# Side-chain swaps in a minibinder for a LysR substrate-binding domain

The target is a LysR substrate-binding domain-containing protein from Microbacteriaceae.

Target sequence: MPEPRPEPLRVAFVPGVTPTKWERIWRERRPRGRIDLTPMTQADALTALRDGTAHMALLRDTSATDDWHAIPLYREAAVVVAPKDSPVADRAAPTLEDLADETVLPVDLLDGTGEDAVALVAANVGVAVMPQSVARAQSRKDVVARILAGGPDTGISLVWPIDDPHPLADEFIGIVRGRTANSSR

Starting minibinder sequence: MEEKKYQLKGPDYDEEMNEEEYKEFLEDAKIFLKTGLSGQYLPDDKEELIEILKNAGIEDEFKEEIDKLK

Predicted complex (target, then binder):
Amino acid sequence: MPEPRPEPLRVAFVPGVTPTKWERIWRERRPRGRIDLTPMTQADALTALRDGTAHMALLRDTSATDDWHAIPLYREAAVVVAPKDSPVADRAAPTLEDLADETVLPVDLLDGTGEDAVALVAANVGVAVMPQSVARAQSRKDVVARILAGGPDTGISLVWPIDDPHPLADEFIGIVRGRTANSSR
Amino acid sequence: MEEKKYQLKGPDYDEEMNEEEYKEFLEDAKIFLKTGLSGQYLPDDKEELIEILKNAGIEDEFKEEIDKLK
Repeated sequence: MPEPRPEPLRVAFVPGVTPTKWERIWRERRPRGRIDLTPMTQADALTALRDGTAHMALLRDTSATDDWHAIPLYREAAVVVAPKDSPVADRAAPTLEDLADETVLPVDLLDGTGEDAVALVAANVGVAVMPQSVARAQSRKDVVARILAGGPDTGISLVWPIDDPHPLADEFIGIVRGRTANSSR
Repeated sequence: MEEKKYQLKGPDYDEEMNEEEYKEFLEDAKIFLKTGLSGQYLPDDKEELIEILKNAGIEDEFKEEIDKLK
């Protein structure tokens, strides 16, 4: 008799997260269990957690609450994205002071991916400050990204509801933290 | 051709990476040693990273960054 299988673990992830390695490890360790990894904006991922269409989410700058667990995974540096022929692009390590004469465009990572800001940078409207991983995902040959000294860092956390966690949640937690199955009770 | 794999190990870290992931790890390792900020492939702290680099036999490639930590 085949064993009953749980429904797939549904995990949302926000712009800048690249879950490919974790998905590969999952398939190697659990060929009979499934994981569904879906890119979403931060706002959509939060909605998916609240309405149960996602069991877990990889979210930016999100802390635990009375309703949610949150495990911080890593923090990342900010970059400034600038036109490739601009004064900022000529600096290997620009500082906040180096941006004083620039138009600094807003970047919407709640409802967006950074693409709109990068398009405006490419059109020479200004520069944009965003997480390094977001800029990597939005790379184009007419802009450059430089680590911004003193820029605002952000963190990625794995977030899931305290009540009624998915049966496979602990396996994914172990994969993203690189721990063995015996490391925690 | 066959995809190259890189094994990276430390006390609380055991990862396998393809070539693209490894290149990002190396770039981000230098940033992390300088700033304490990293990408998704790096360990929790600089001491773990240094041990991973030592175990992989590439610590010398980061000598300048490590020496500044003293």

Every structure and outcome here is a computed prediction, and none has been tested experimentally.

## 1. L37I

With L37I, the mutant ranks higher than the starting design and becomes the parent sequence, the best so far, against which new swaps are judged. The binder's loop residue Leu37 rests on target Glu76, Ala77 and Asp153, and isoleucine adds Arg75. Branching nearer the backbone may fit this surface better, even though binder Ser38 loses its backbone hydrogen bond with Arg75 and binder Gln40 stops packing against target Thr18.

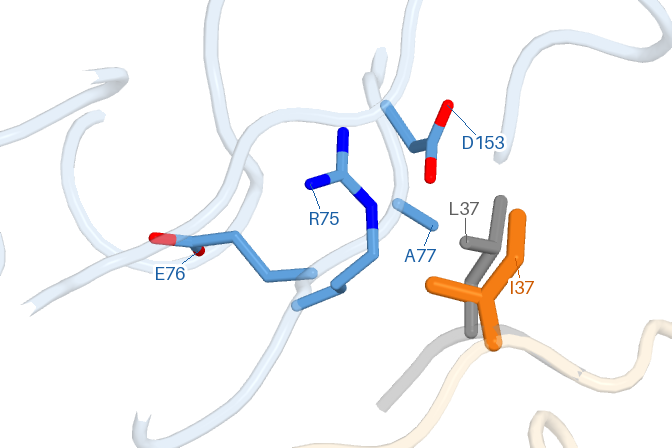
L37I beside target Arg75, Glu76, Ala77 and Asp153, with the old side chain gray, the new one orange and target residues blue. The close-ups each come from a single predicted structure, whose polar contacts are dashed; the text counts only contacts that most of the models share.

## 2. K5Q, E24R, Q40E

Together, K5Q, E24R and Q40E are predicted to diminish binding sharply. In the binder's first helix, Arg24 gains a hydrogen bond to target Thr18 but puts positive charge beside target Arg136. Loop residue 40 loses its hydrogen bond to the Thr18 backbone and its contact with target Trp22, while binder Gln5 makes no lasting contact. Repulsion and the loosened loop are both plausible causes.

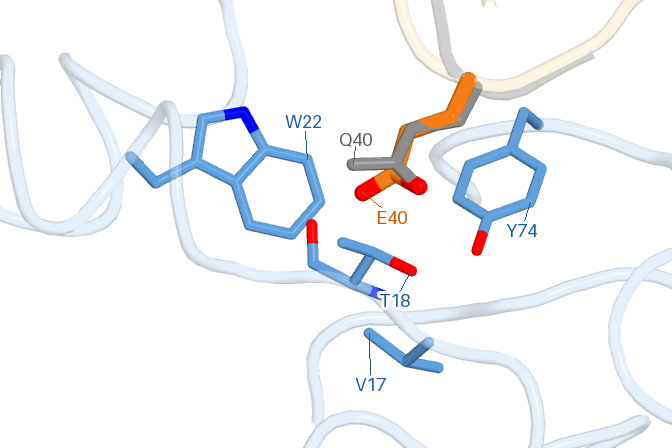
Q40E with target Val17, Thr18, Trp22 and Tyr74.

## 3. K5M, E15I, E24D

The mutant carrying K5M, E15I and E24D ranks about level with the parent sequence, which stays. Binder Ile15, in the second strand, gives up a salt bridge to target Lys21 and instead lies against Lys21 and Arg179. Binder Met5 touches target Arg24, and binder Asp24 forms a salt bridge with target Arg136. Gains and losses may cancel.

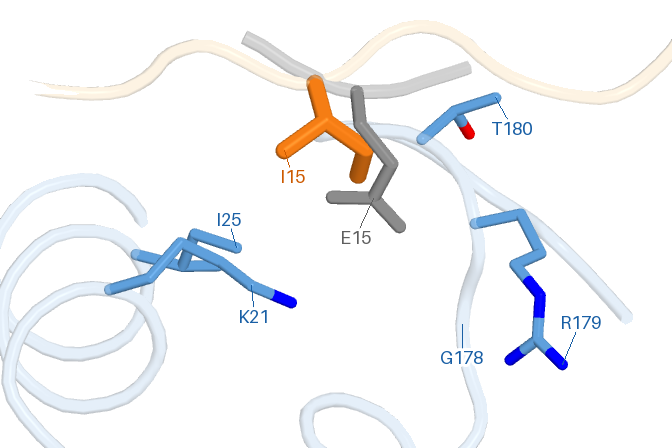
E15I with target Lys21, Ile25, Arg179 and Thr180.

## 4. E27N, I31V, D44Y

Under E27N, I31V and D44Y, the modelled interface deteriorates greatly. The binder loses salt bridges from helix residue Glu27 to target Arg136 and from loop residue Asp44 to target Arg179, while Val31 still meets target Ile147. A new bridge from binder Glu24 to Arg136 does not rescue the mutant. The lost charge pairs are suspects, but no swap is isolated.

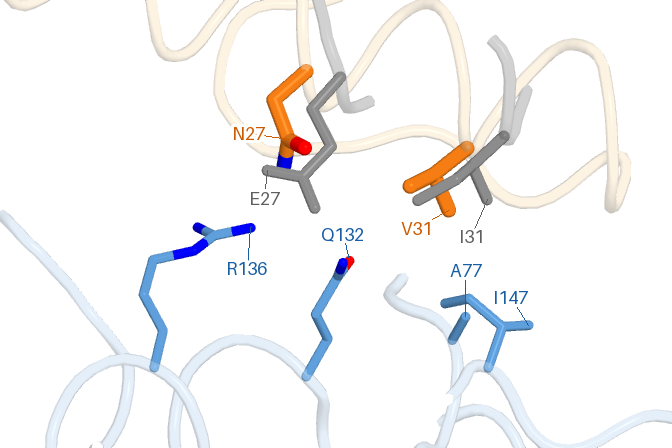
I31V and E27N with target Ala77, Gln132, Arg136 and Ile147.

## 5. K5R, E24I, D44N

Combining K5R, E24I and D44N is predicted to boost binding, and all three enter the parent sequence. Binder Ile24 lies against target Arg136 as glutamate did, perhaps suiting the nonpolar stem of that side chain. Binder Arg5 keeps a positive charge near target Arg24, and binder Asn44 only grazes target Arg179. These contacts do not explain the gain, but they show that the Asp44 salt bridge is dispensable in this combination.

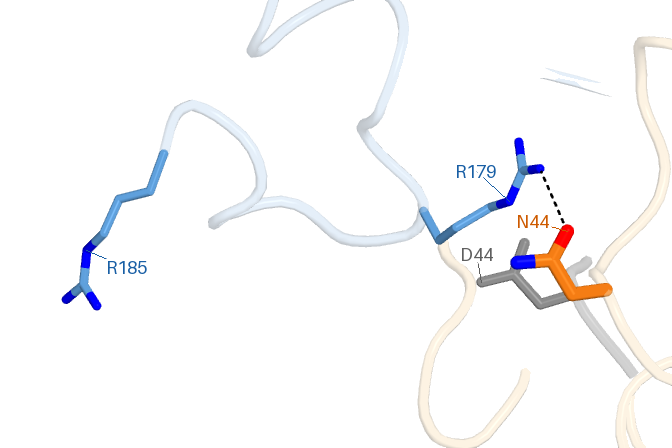
D44N with target Arg179 and Arg185.

## 6. M17F

M17F leaves the ranking essentially unchanged and is not kept. The binder's strand residue Met17 only brushes target Lys21 and Arg24, whereas phenylalanine settles against Lys21. Binder Asp28 also gains a hydrogen bond to target Gln132. Extra contacts need not make a better design.

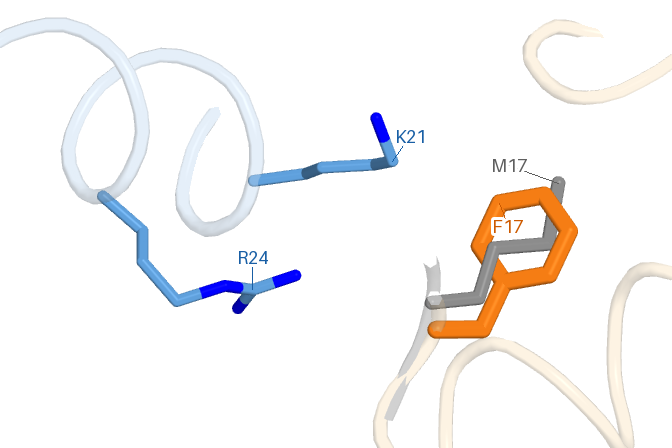
M17F with target Lys21 and Arg24.

## 7. D14N, E15D, I37R

With D14N, E15D and I37R, the mutant ranks lower. Binder Asn14 hardly reaches the target, and binder Asp15 preserves the salt bridge to target Lys21. Binder Arg37 forms a bridge with target Asp153 but loses isoleucine's contact with target Arg75. Compact nonpolar packing may be worth more here than an ion pair, though the strand swaps could also contribute.

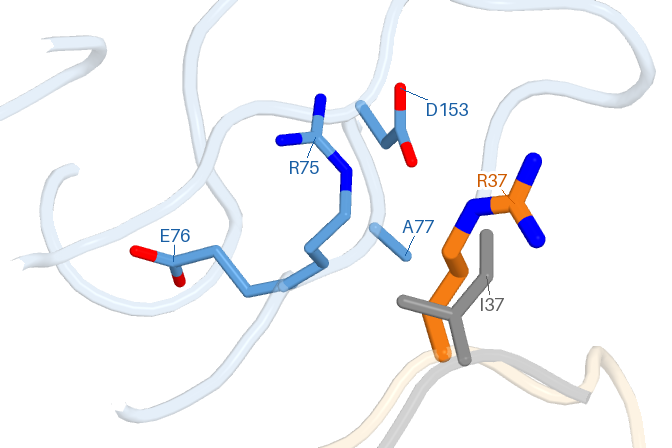
I37R with target Arg75, Glu76, Ala77 and Asp153.

## 8. I24A

I24A alone is predicted to diminish binding greatly. Binder Ile24 presses against target Arg136, which alanine's methyl group scarcely reaches, and small gains elsewhere do not compensate. This helix position appears to need a side chain that can engage the arginine.

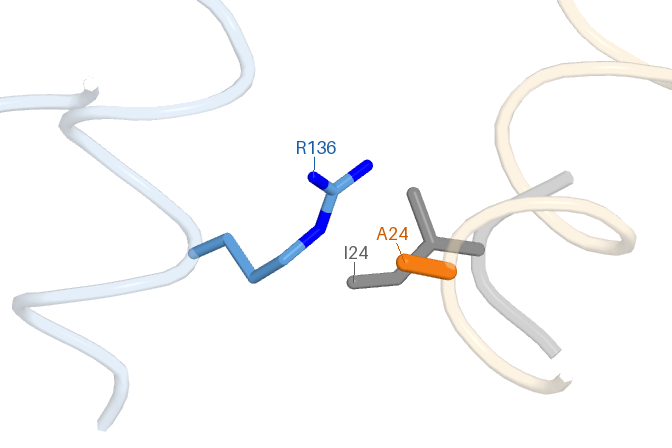
I24A with target Arg136.

## 9. E21D

After E21D, the modelled interface deteriorates severely. Glu21, in the binder's first helix, lies against target Lys21 and forms a salt bridge with target Arg24. Aspartate has the same charge but is one methylene shorter, so it loses the bridge and only skims Lys21. Reach seems essential, even in a chemically conservative swap.

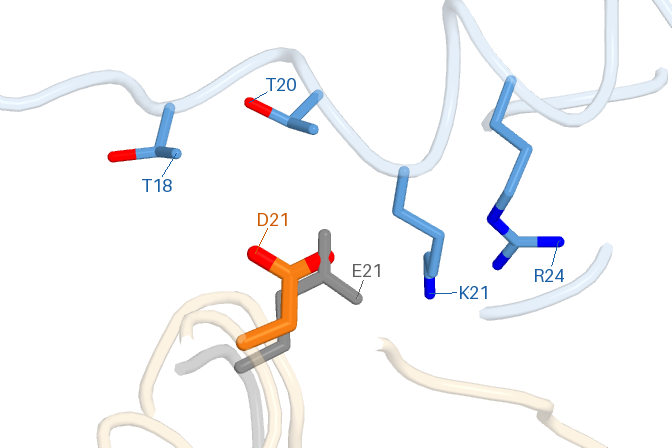
E21D with target Thr18, Thr20, Lys21 and Arg24.

## 10. I31T

The I31T mutant ranks higher and becomes the parent sequence. Binder Thr31 retains isoleucine's contact with target Ile147, and now also touches and hydrogen-bonds to target Gln132. A methyl beside a hydroxyl plausibly suits this partly nonpolar, partly polar site. Elsewhere, binder Glu21 gains hydrogen bonds to target Thr20 and the Lys21 backbone, and binder Ile24 reaches target Thr18.

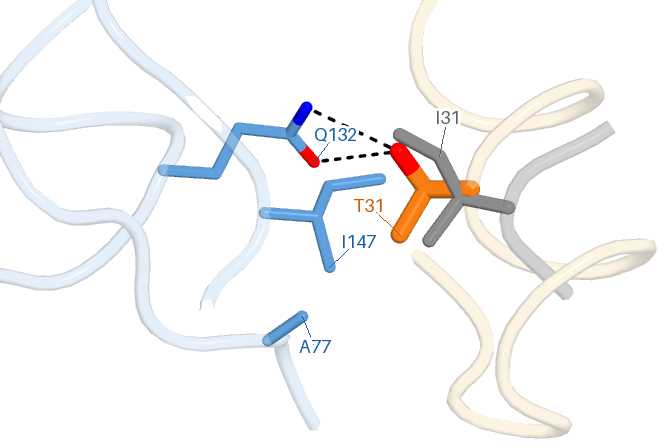
I31T with target Ala77, Gln132 and Ile147.

## 11. E16D, T31E, P43D

The mutant with E16D, T31E and P43D ranks far lower. In the parent sequence, binder Glu16 makes a backbone hydrogen bond to target Arg24, Thr31 sits against target Gln132 and Ile147, and Pro43 has no regular partner. The model cannot place the mutant reliably, so its contacts cannot be read. A charge beside Ile147 might be unfavorable, but that is conjecture.

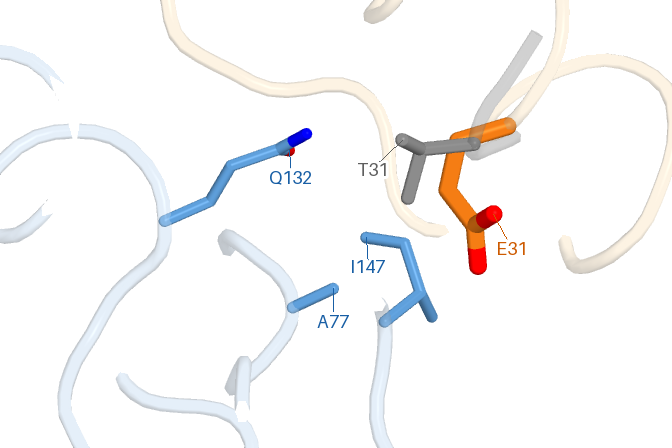
T31E with target Ala77, Gln132 and Ile147.

## 12. G39I

G39I makes the modelled interface deteriorate sharply. The binder's loop residue Gly39 lightly touches target Tyr74 and Arg75. Isoleucine adds packing against Tyr74 and Glu76, but binder Gln40 loses a hydrogen bond to Tyr74. The loop may need glycine's small size or backbone freedom to position its neighbors.

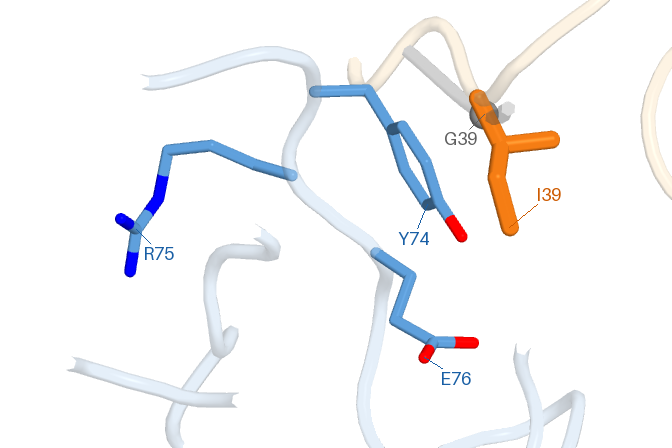
G39I with target Tyr74, Arg75 and Glu76.

## 13. I24D

With I24D, predicted binding holds steady, and the parent sequence keeps isoleucine. Binder Asp24 loses contact with target Thr18 but stays against target Arg136 and adds a salt bridge to it. Alongside the alanine result, this suggests that either nonpolar bulk or a well-placed negative charge can serve here.

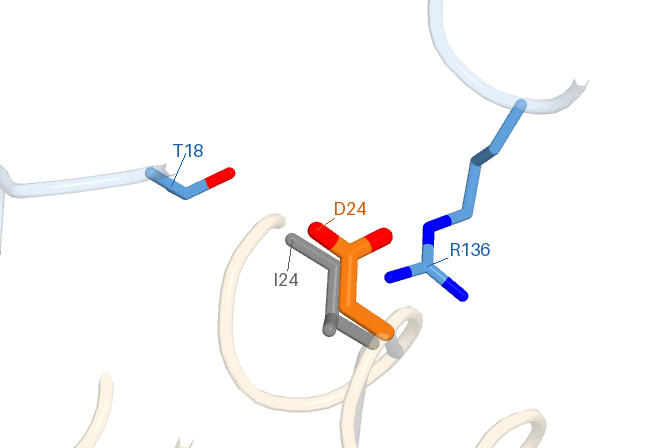
I24D with target Thr18 and Arg136.

## 14. E21Q, G39S, D45E

E21Q, G39S and D45E together are predicted to diminish binding substantially. Binder Gln21 loses all of glutamate's hold on target Thr20, Lys21 and Arg24, and binder Glu16 also lets go of Arg24. Binder Ser39 gains a backbone hydrogen bond with target Arg75, while residue 45 still has no stable contact. Losing Glu21's charge is a likely cause, although replacing Gly39 may also cost something.

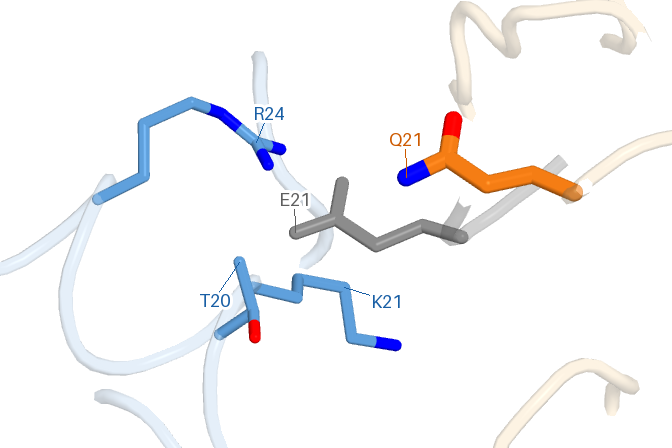
E21Q with target Thr20, Lys21 and Arg24.

## 15. Y41W

The Y41W mutant ranks much the same as the parent sequence and is not adopted. The binder's loop residue Tyr41 hydrogen-bonds to the backbone of target Thr18 and Lys21 and rests on Lys21 and Trp22. Tryptophan loses those bonds and the Trp22 contact, but lies against Thr18 and Lys21. Its broader ring may make up the difference.

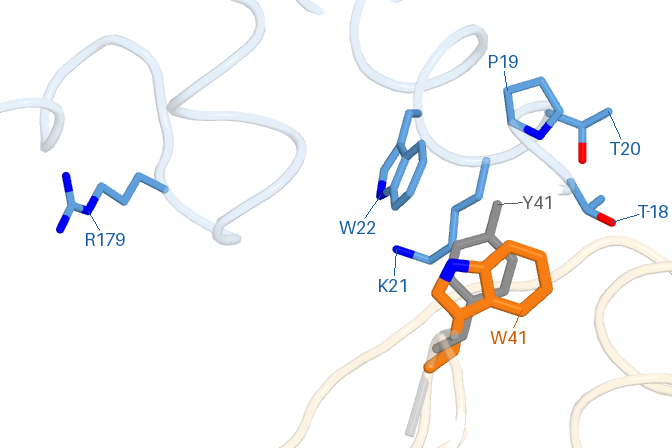
Y41W with target Thr18, Lys21, Trp22 and Arg179.

## 16. D14H, Q40I, Y41L

With D14H, Q40I and Y41L, the modelled interface deteriorates heavily. Binder residue 14 has no persistent contact in either form. Binder Ile40 still touches target Trp22 and Tyr74 but cannot reproduce glutamine's hydrogen bonds to Tyr74 and the Thr18 backbone. Binder Leu41 retains only contact with target Lys21. Greasy replacements probably leave this loop poorly anchored, though the blame cannot be divided.

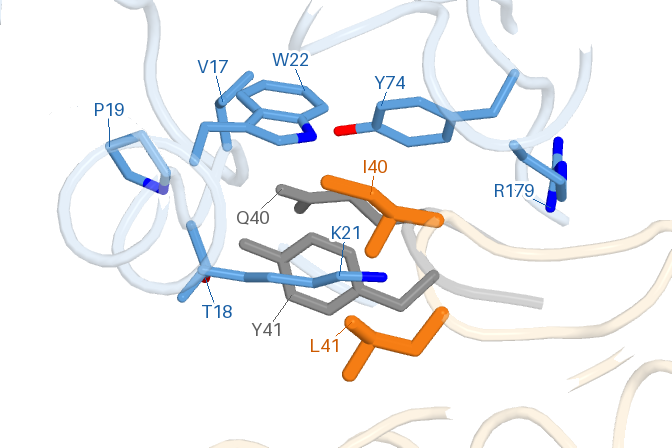
Q40I and Y41L with target Thr18, Lys21, Trp22 and Tyr74.

## 17. E16K, E27D, Y41A

Combining E16K, E27D and Y41A gives a mutant that ranks far lower. Binder Ala41 loses all of tyrosine's contacts, and binder Lys16 loses the backbone hydrogen bond to target Arg24. Binder Asp27 keeps the salt bridge with target Arg136 and hydrogen-bonds to Gln132, making it a less likely culprit. The missing ring may matter most, but it is not tested alone.

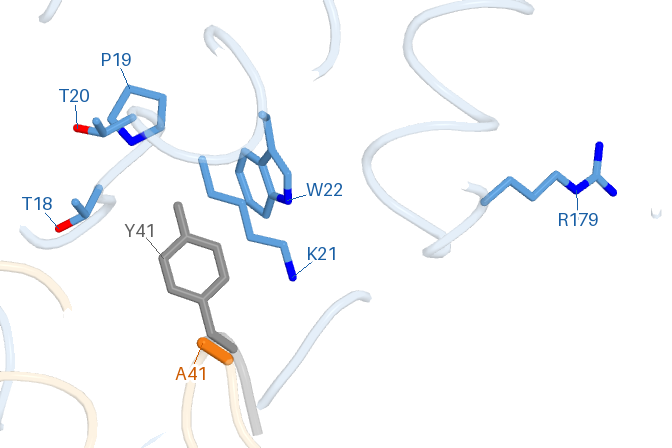
Y41A with target Thr18, Lys21, Trp22 and Arg179.

## What this target wants from a binder

The best design is mutant 10, which carries K5R, E24I, I31T, L37I and D44N. It ranks far higher than the starting design, and its interface is predicted with confidence.

Final sequence: MEEKRYQLKGPDYDEEMNEEEYKIFLEDAKTFLKTGISGQYLPNDKEELIEILKNAGIEDEFKEEIDKLK

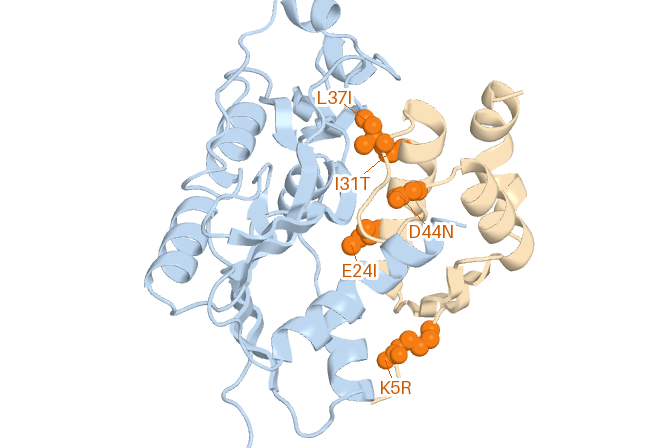
The final complex, with the target pale blue, the binder pale orange and side chains that differ from the start as orange spheres.

Along the binder's first helix, the predictions favor glutamate at 21, with the length and charge to reach target Arg24. They favor isoleucine or aspartate at 24 against target Arg136, and threonine at 31 between target Gln132 and Ile147. The best design also pairs binder Glu27 and Asp28 with Arg136, and binder Glu15 with target Lys21, though none of these is tested alone.

In the binder's loop, the predictions favor isoleucine at 37 against target residues 75–77 and Asp153, glycine at 39, and tyrosine or tryptophan at 41 against target Lys21. On weaker evidence, they favor glutamine at 40 for its hydrogen bonds to target Thr18 and Tyr74.

The clearest things to avoid in the binder are shortening Glu21, trimming residue 24 to alanine and putting a bulky side chain at 39. Combined swaps also caution against neutralizing Glu21 or Glu27, placing positive charge at 24 or 37, putting glutamate at 31 and removing the ring at 41.